# Nanobody variants against an actinomycete hydrogenase maturation protease

A loop aspartate, met by side chains from both CDR1 and CDR2 of the starting nanobody, marked the site on the target, a hydrogenase maturation protease from Actinomycetes. The site also took in a neighbouring tyrosine, a helix, a strand and a second acidic loop.

Target sequence: MNRHGTGRRVVIGVGNDYRRDDGFGPLVVAGLAERQASDRRLAAVDLRVSDGEPTRLIDLWTGADVAVVVDAVLDDGHHSGLRYELVLDALNELPEESAASSHGISLGSTVALARALDRLPRRLVVLAVSGSEFGFGEGLTPPVAAAVTPVIERACELVA

Starting nanobody: QVQLVESGGGMVQPGGSLRLSCAASGFNFEVFKMSWVRRAPGKGPEWVSYINTLGSQTLYADSVKGRFTISRDNAKNTLYLQMNSLKPEDTALYYCARNIGGVRDPDYWGQGTQVTVSS

Co-folded model of the target and the binder:
């Protein structure tokens, strides 16, 4: 089914791009921005970055037909570089603390707030990677860096 | 395509101040990290300052800490460098640079604006 420009599509890279693996979301969005002139799936897609503060995140996705949030989450101590895709319904079923991102912001609690305010997008998808290094500085760890290109491609598919 | 246009350079006496601006166009400015780089006469490029996408983190070369302040206005697609307490060794061509990866890894540079500090 073709999309005919009746709804805004947004990709939001969440994280602090000077906190190692927490720079994953912003880096994916920078990569999408470089593709935007040559990939029709990205035509007119709104590309944004956020530190994940709930009110601002809600502002960025309000009114969107599709919102894709790209974020890093803390790994389980053993498995970094794992990719997750969570849709709105799955986020509703998770406890708030289990949906927390690496920067302490709970997507579950942000979704709950957005629902209470009637400010959910029509479709919300979270693309996350598990990261292991969140200290001060630049540079993704190799497992997280390897996820950048696949997540870029998946974001293109989701906003197509 | 990508354009970075620096302005605000000029001749100033030691101890003086200048404010450099960089107008960005042809790309989504707010999703890129930015830097200032300078090239003194007869020298290679020297990294001066860095600012992340949201402006929450700034970094400075030791030679300019406390005297220079980098900032950005994402709504106006503009990068700034406020330079105070200028010294003759600050004389250089100053470039606005876009980074996609690391702090010192620019992929695009402007033409530069000349800063000359002399009495």
């Amino acid at each position: 089914m073709n999309r005919h420009g009746t709804g805004r599509r947004v990709v939001i890279g969440v994280g602090n791009d000077y906190r190692r693996d927490d720079g994953f979301g912003p880096l994916v969005v920078a990569g999408l921005a470089e593709r935007q002139a040559s990939d029709r799936r990205l035509a007119a897609v709104d590309l944004r970055v956020s530190d994940g503060e709930p009110t601002r995140l809600i502002d960025l996705w309000t009114g969107a037909d599709v919102a894709v949030v790209v974020d890093a989450v803390l790994d389980d101590g053993h498995h970094s570089g794992l990719r997750y895709e969570l849709v709105l319904d799955a986020l509703n079923e998770l406890p708030e603390e289990s949906a927390a991102s690496s920067h302490g912001i709970s997507l579950g609690s942000t979704v709950a707030l957005a629902r209470a305010l009637d400010r959910l997008p029509r479709r919300l998808v979270v693309l996350a990677v598990s990261g292991s290094e969140f200290g001060f500085g630049e540079g993704l760890t190799p497992p997280v860096a390897a996820a950048v290109t696949p997540v870029i491609e998946r974001a293109c598919e989701l906003v197509a | 395509q990508v354009q970075l246009v620096e302005s605000g350079g000029g001749m100033v006496q030691p101890g003086g101040s200048l404010r450099l601006s960089c107008a960005a166009s042809g790309f989504n400015f707010e999703v890129f990290k930015m830097s200032w780089v300078r090239r003194a006469p007869g020298k290679g490029p020297e990294w001066v300052s860095y600012i992340n996408t949201l402006g929450s983190q700034t970094l400075y070369a030791d030679s300019v800490k406390g005297r220079f302040t980098i900032s950005r206005d994402n709504a106006k697609n503009t990068l700034y460098l406020q330079m105070n307490s200028l010294k003759p060794e600050d004389t250089a061509l100053y470039y606005c640079a876009r980074n996609i990866g690391g702090v010192r890894d620019p992929d695009y540079w402007g033409q530069g604006t000349q800063v000359t500090v002399s009495s």

All structures were predicted, and the binding outcomes were computed from them rather than measured. Residues are numbered sequentially along each chain, not by an antibody scheme. Each round was compared with the reference, the best design up to that point.

## Round 1: N52L and T53F

With N52L and T53F in CDR2, the nanobody was predicted to bind more weakly. Its Asn52 and Thr53 had both hydrogen-bonded to target Asp17, which leucine and phenylalanine side chains cannot do. That loss may explain the result, although the variant could not be placed reliably.

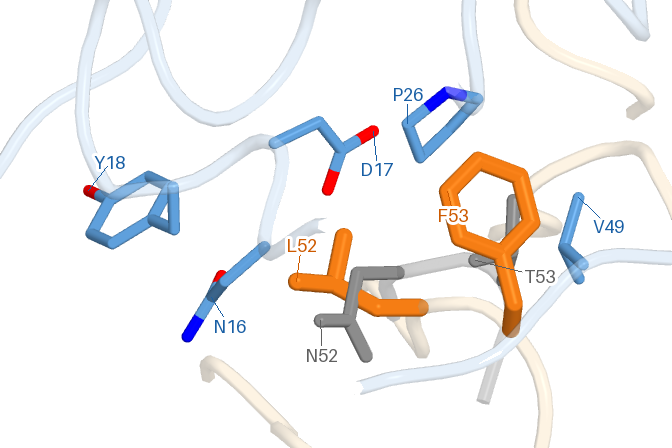
N52L and T53F, with old side chains in gray, new ones in orange, and target residues including Asn16, Asp17 and Tyr18 in blue. The close-ups each come from a single predicted structure, whose polar contacts are dashed; only those that persist from model to model count as bonds in the text.

## Round 2: G102Y

The CDR3 edit G102Y left predicted binding about the same. The glycine had only grazed target Glu138, whereas the tyrosine rested against target Gly139. There appeared to be room for a ring, but the edit was not kept.

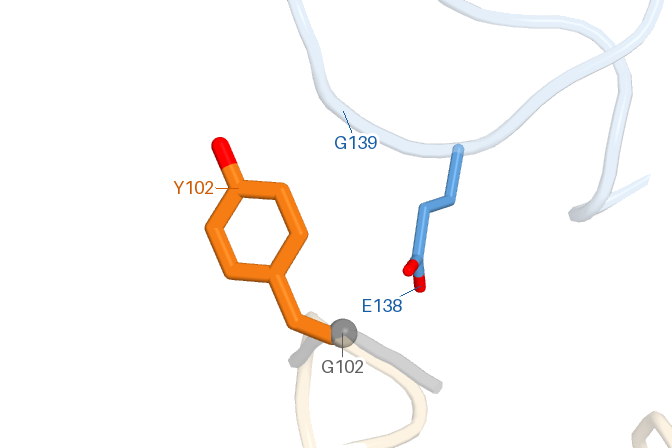
G102Y beside target Glu138 and Gly139.

## Round 3: L54M and Q57T

Together, L54M and Q57T in CDR2 made little difference to predicted binding, and the reference stood. Methionine retained the leucine's contacts with target Val49 and Ser50, though not Asp51. Threonine lay against target Tyr18 and Phe136 as glutamine had, and binder Val103 also reached Tyr18.

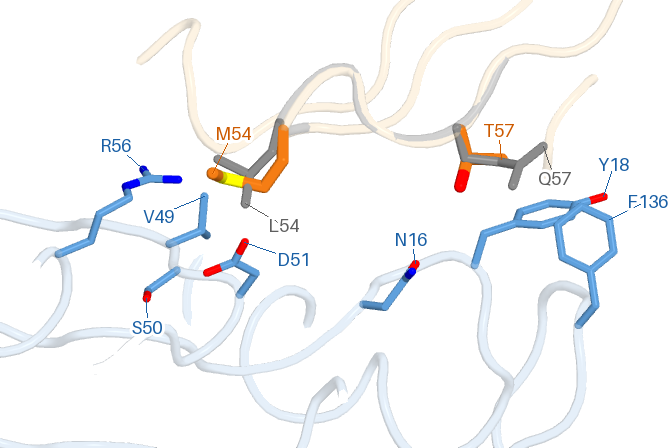
L54M and Q57T with target Tyr18, Val49, Ser50, Asp51 and Phe136.

## Round 4: V31L and V103Y

Combining V31L in CDR1 with V103Y in CDR3 made binding far less likely, by the model. Binder Val31 had sat against target Val29 and Val49, while binder Val103 had touched target Glu138 and hydrogen-bonded to it through the backbone. No dependable complex emerged, perhaps because one or both larger side chains did not fit.

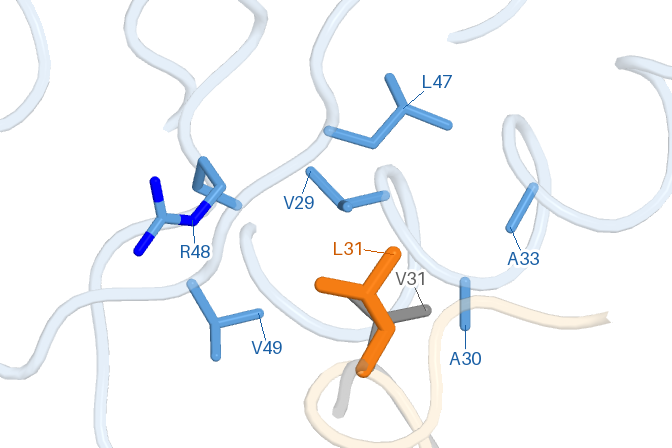
V31L among target Val29, Ala30, Ala33 and Val49.

## Round 5: N28F and Q57F

Weaker binding was predicted for N28F in CDR1 with Q57F in CDR2. Binder Asn28 had hydrogen-bonded to the backbone of target Leu47, and binder Gln57 had leaned on target Tyr18 and Phe136. A phenyl ring cannot supply that bond, but the new arrangement was uncertain and neither edit was tested alone.

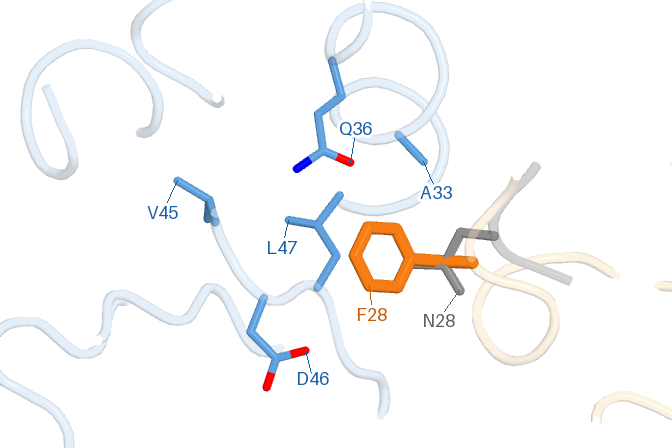
N28F near target Ala33, Gln36, Asp46 and Leu47.

## Round 6: N52H, T53H and I100H

The variant carrying N52H and T53H in CDR2 and I100H in CDR3 was predicted to bind far more weakly. The original CDR2 pair had hydrogen-bonded to target Asp17, and the isoleucine had contacted target Glu34. The model found no convincing placement, possibly because histidine rings were too bulky to reproduce the bonding around Asp17.

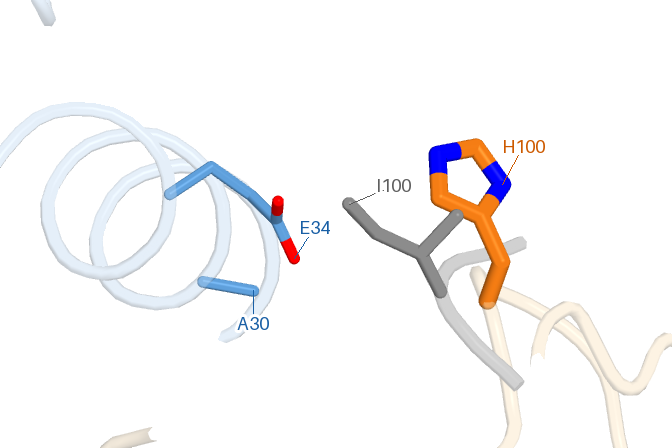
I100H next to target Ala30 and Glu34.

## Round 7: Y50K

After Y50K in CDR2, predicted binding was essentially unchanged. The tyrosine had touched target Tyr18 and hydrogen-bonded to target Glu138. Lysine formed a salt bridge with Glu138 instead, and other binder residues added packing on target Tyr18 and Phe136, but binder Val103 lost its hold on Glu138. Gains and losses seemed to cancel, and the edit was dropped.

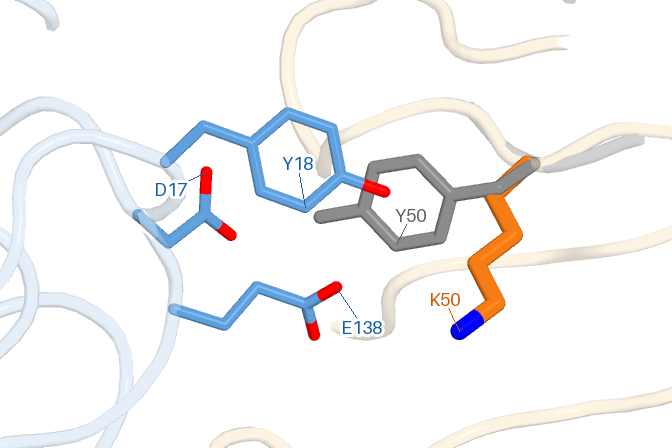
Y50K with target Asp17, Tyr18 and Glu138.

## Round 8: N52Y

N52Y in CDR2 left the nanobody about as likely to bind, by the model. Tyrosine gave up the asparagine's hydrogen bond to target Asp17 but stayed against it, reached target Tyr18 and hydrogen-bonded to target Glu138. These gains may have offset that loss and others at binder Leu59 and Val103. The reference did not change.

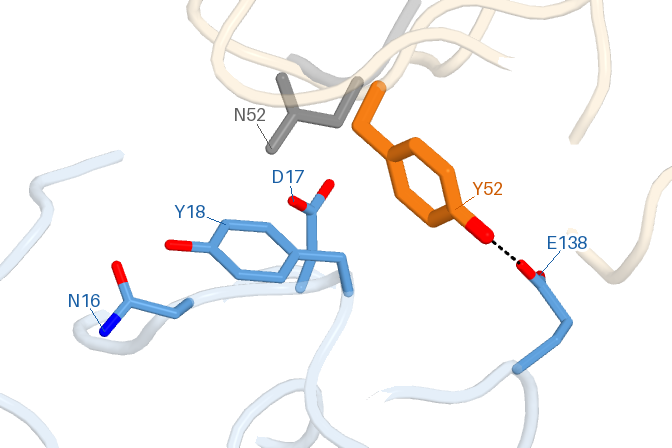
N52Y amid target Asn16, Asp17, Tyr18 and Glu138.

## Round 9: L54N and Q57T

Predicted binding was much weaker with L54N and Q57T in CDR2. Binder Leu54 had covered target Val49, Ser50 and Asp51, and the variant's contacts could not be established. Because Q57T had been tolerated alongside methionine in round 3, the likelier cause was the short, polar asparagine at a position that seemed to need hydrophobic packing.

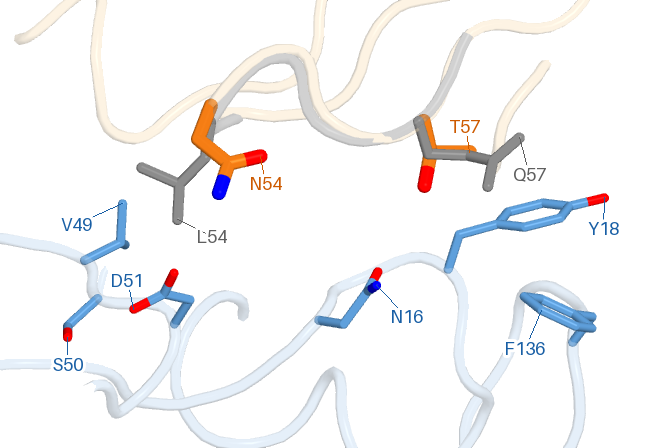
L54N and Q57T near target Tyr18, Val49, Ser50, Asp51 and Phe136.

## Round 10: N28D

On its own, N28D in CDR1 made the nanobody far less likely to bind, by the model. No trustworthy structure resulted. Aspartate resembles asparagine in shape but lacks its hydrogen-bond donor, so it probably lost the bond to the backbone of target Leu47 while bringing an unwelcome negative charge.

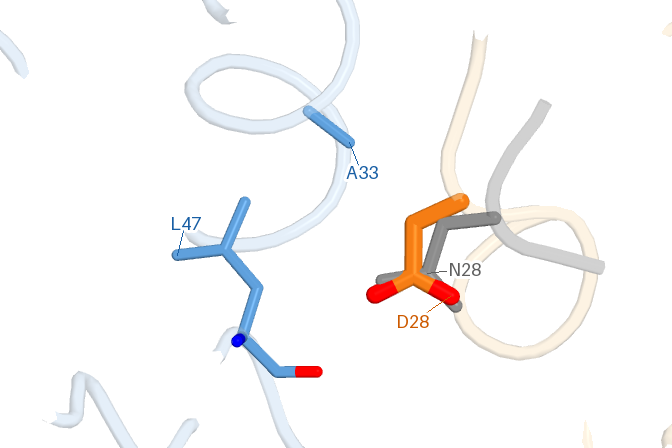
N28D beside target Ala33 and Leu47.

## Round 11: T53P, Q57T and G102Y

With T53P and Q57T in CDR2 and G102Y in CDR3, the nanobody was predicted to bind more tightly and became the reference. Binder Thr57 hydrogen-bonded to target Asn16 in place of the glutamine's packing, and binder Tyr102 lay across target Glu138 and Gly139. Meanwhile, binder positions 52 and 53 lost their hydrogen bonds to target Asp17. The new contacts may have outweighed that loss, but no single edit could be credited.

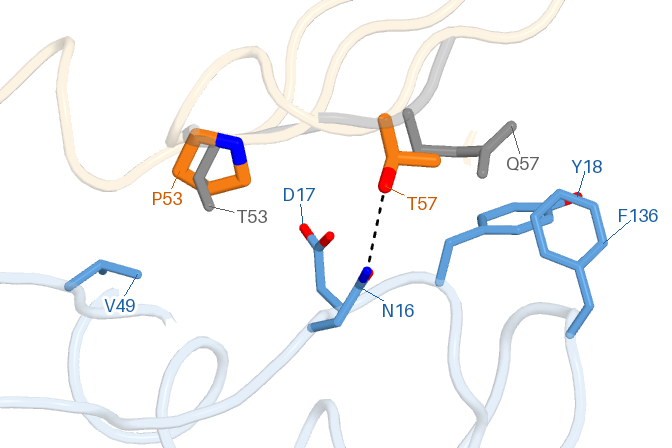
T53P and Q57T with target Asn16, Asp17, Tyr18, Val49 and Phe136.

## Round 12: V31I, Y50L and R98G

V31I, Y50L and R98G, one in each CDR, weakened predicted binding. Isoleucine kept the valine's contacts with target Val29, Arg48 and Val49. However, leucine lacked the tyrosine's hydrogen bond, which in this reference went to target Asp17, and glycine removed the arginine's salt bridge with target Glu34. The nanobody shifted and its Phe32 left the target helix, plausibly because those polar anchors were gone.

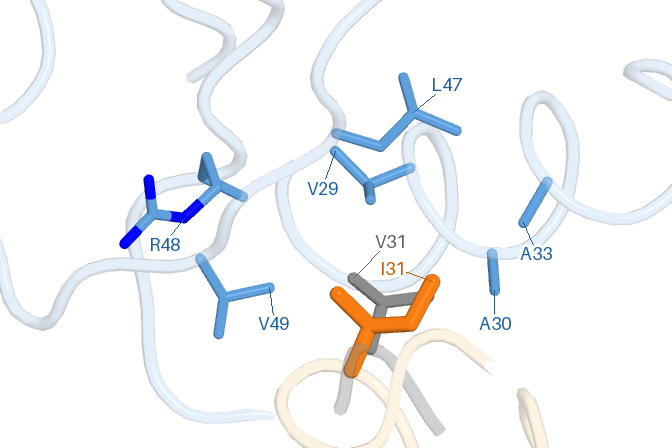
V31I among target Val29, Ala33, Arg48 and Val49.

## Round 13: K33A and I100F

Tighter binding was predicted for K33A in CDR1 with I100F in CDR3, and both were carried forward. Alanine, like the lysine in the reference, only brushed target Asp17. Isoleucine had met just Glu34 on the target helix, whereas phenylalanine also spread over its Leu27, Ala30 and Gly31. Small helix residues can offer a flat seat for a ring, which probably helped, although the edits were not separated.

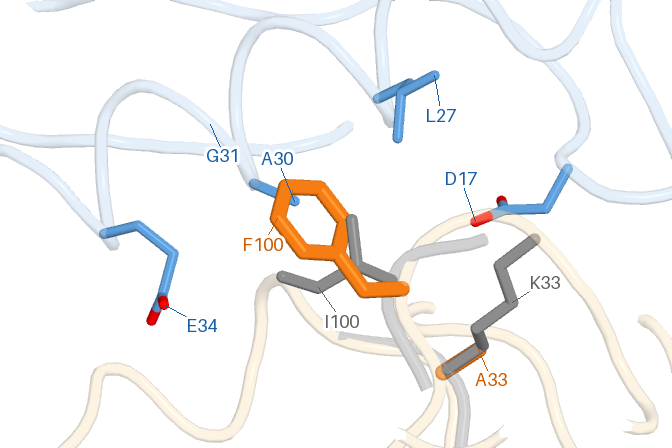
K33A and I100F with target Asp17, Leu27, Ala30, Gly31 and Glu34.

## Round 14: A33N, N52K and Y102H

The model rated the variant with A33N, N52K and Y102H, spanning all three CDRs, as much less likely to bind. Binder Ala33 had skimmed target Asp17, binder Asn52 had rested on it, and binder Tyr102 had contacted target Glu138. With no reliable placement for the variant, the contacts did not explain the drop.

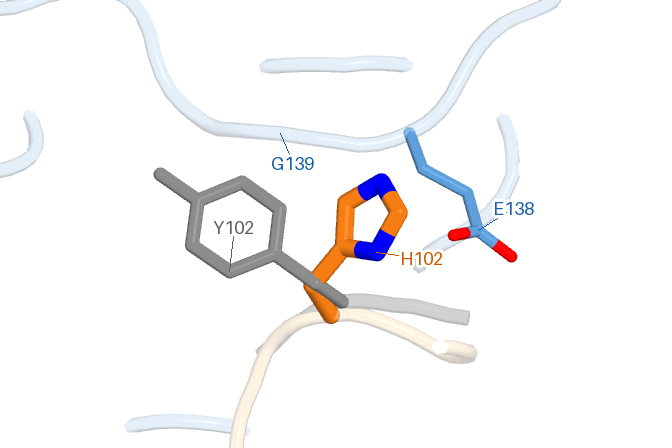
Y102H next to target Glu138 and Gly139.

## Round 15: P53T

P53T returned the starting residue to this CDR2 position, was predicted to tighten binding, and was kept. Proline had simply rested against target Asp17 and Val49. Threonine hydrogen-bonded to Asp17 through both side chain and backbone, probably using the hydroxyl and amide donors that proline lacks. Binder Asn28 also regained its bond to target Leu47, and binder Asn52 bonded to target Asn16.

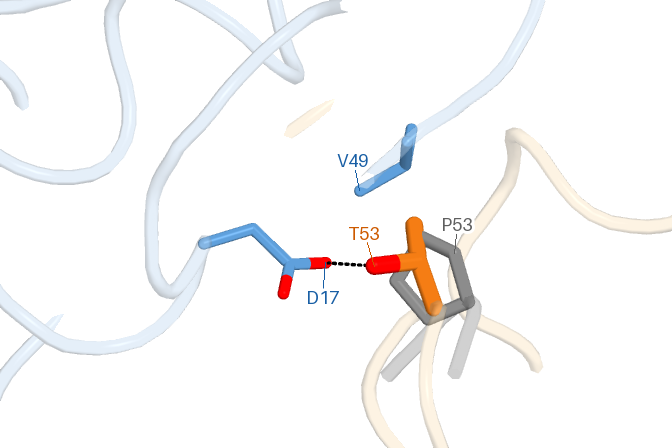
P53T beside target Asp17 and Val49.

## The best design and what the predictions favored

The best design came from round 15. It differed from the start by K33A, Q57T, I100F and G102Y, had a confidently modelled interface, and was predicted to bind far more tightly.

Final nanobody: QVQLVESGGGMVQPGGSLRLSCAASGFNFEVFAMSWVRRAPGKGPEWVSYINTLGSTTLYADSVKGRFTISRDNAKNTLYLQMNSLKPEDTALYYCARNFGYVRDPDYWGQGTQVTVSS

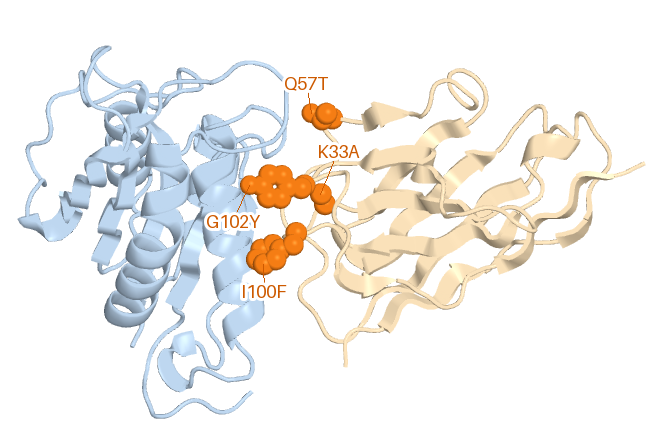
The final complex, with the target in pale blue, the binder in pale orange, and side chains that differ from the start as orange spheres.

At target Asn16 and Asp17, the predictions favored small hydrogen-bond donors, namely binder Thr53 and Asn52, although tyrosine was tolerated at 52. Along the target strand, they favored a neutral amide at binder position 28, a compact hydrophobic residue at 31, and leucine or methionine at 54. The target helix was best matched by aromatic rings at binder positions 32 and 100, with Arg98 pairing with target Glu34. Binder Tyr102 and Val103 covered the target's Glu138 loop, while binder Tyr50, Thr57 and Leu59 gathered around target Tyr18.

The clearest things to avoid in the binder, by the model, were aspartate at 28, asparagine at 54, and proline in place of threonine at 53. Combined edits also argued, less specifically, against bulky residues at both 52 and 53, enlarging 31 and 103 together, and removing the polar side chains at 50 and 98 together.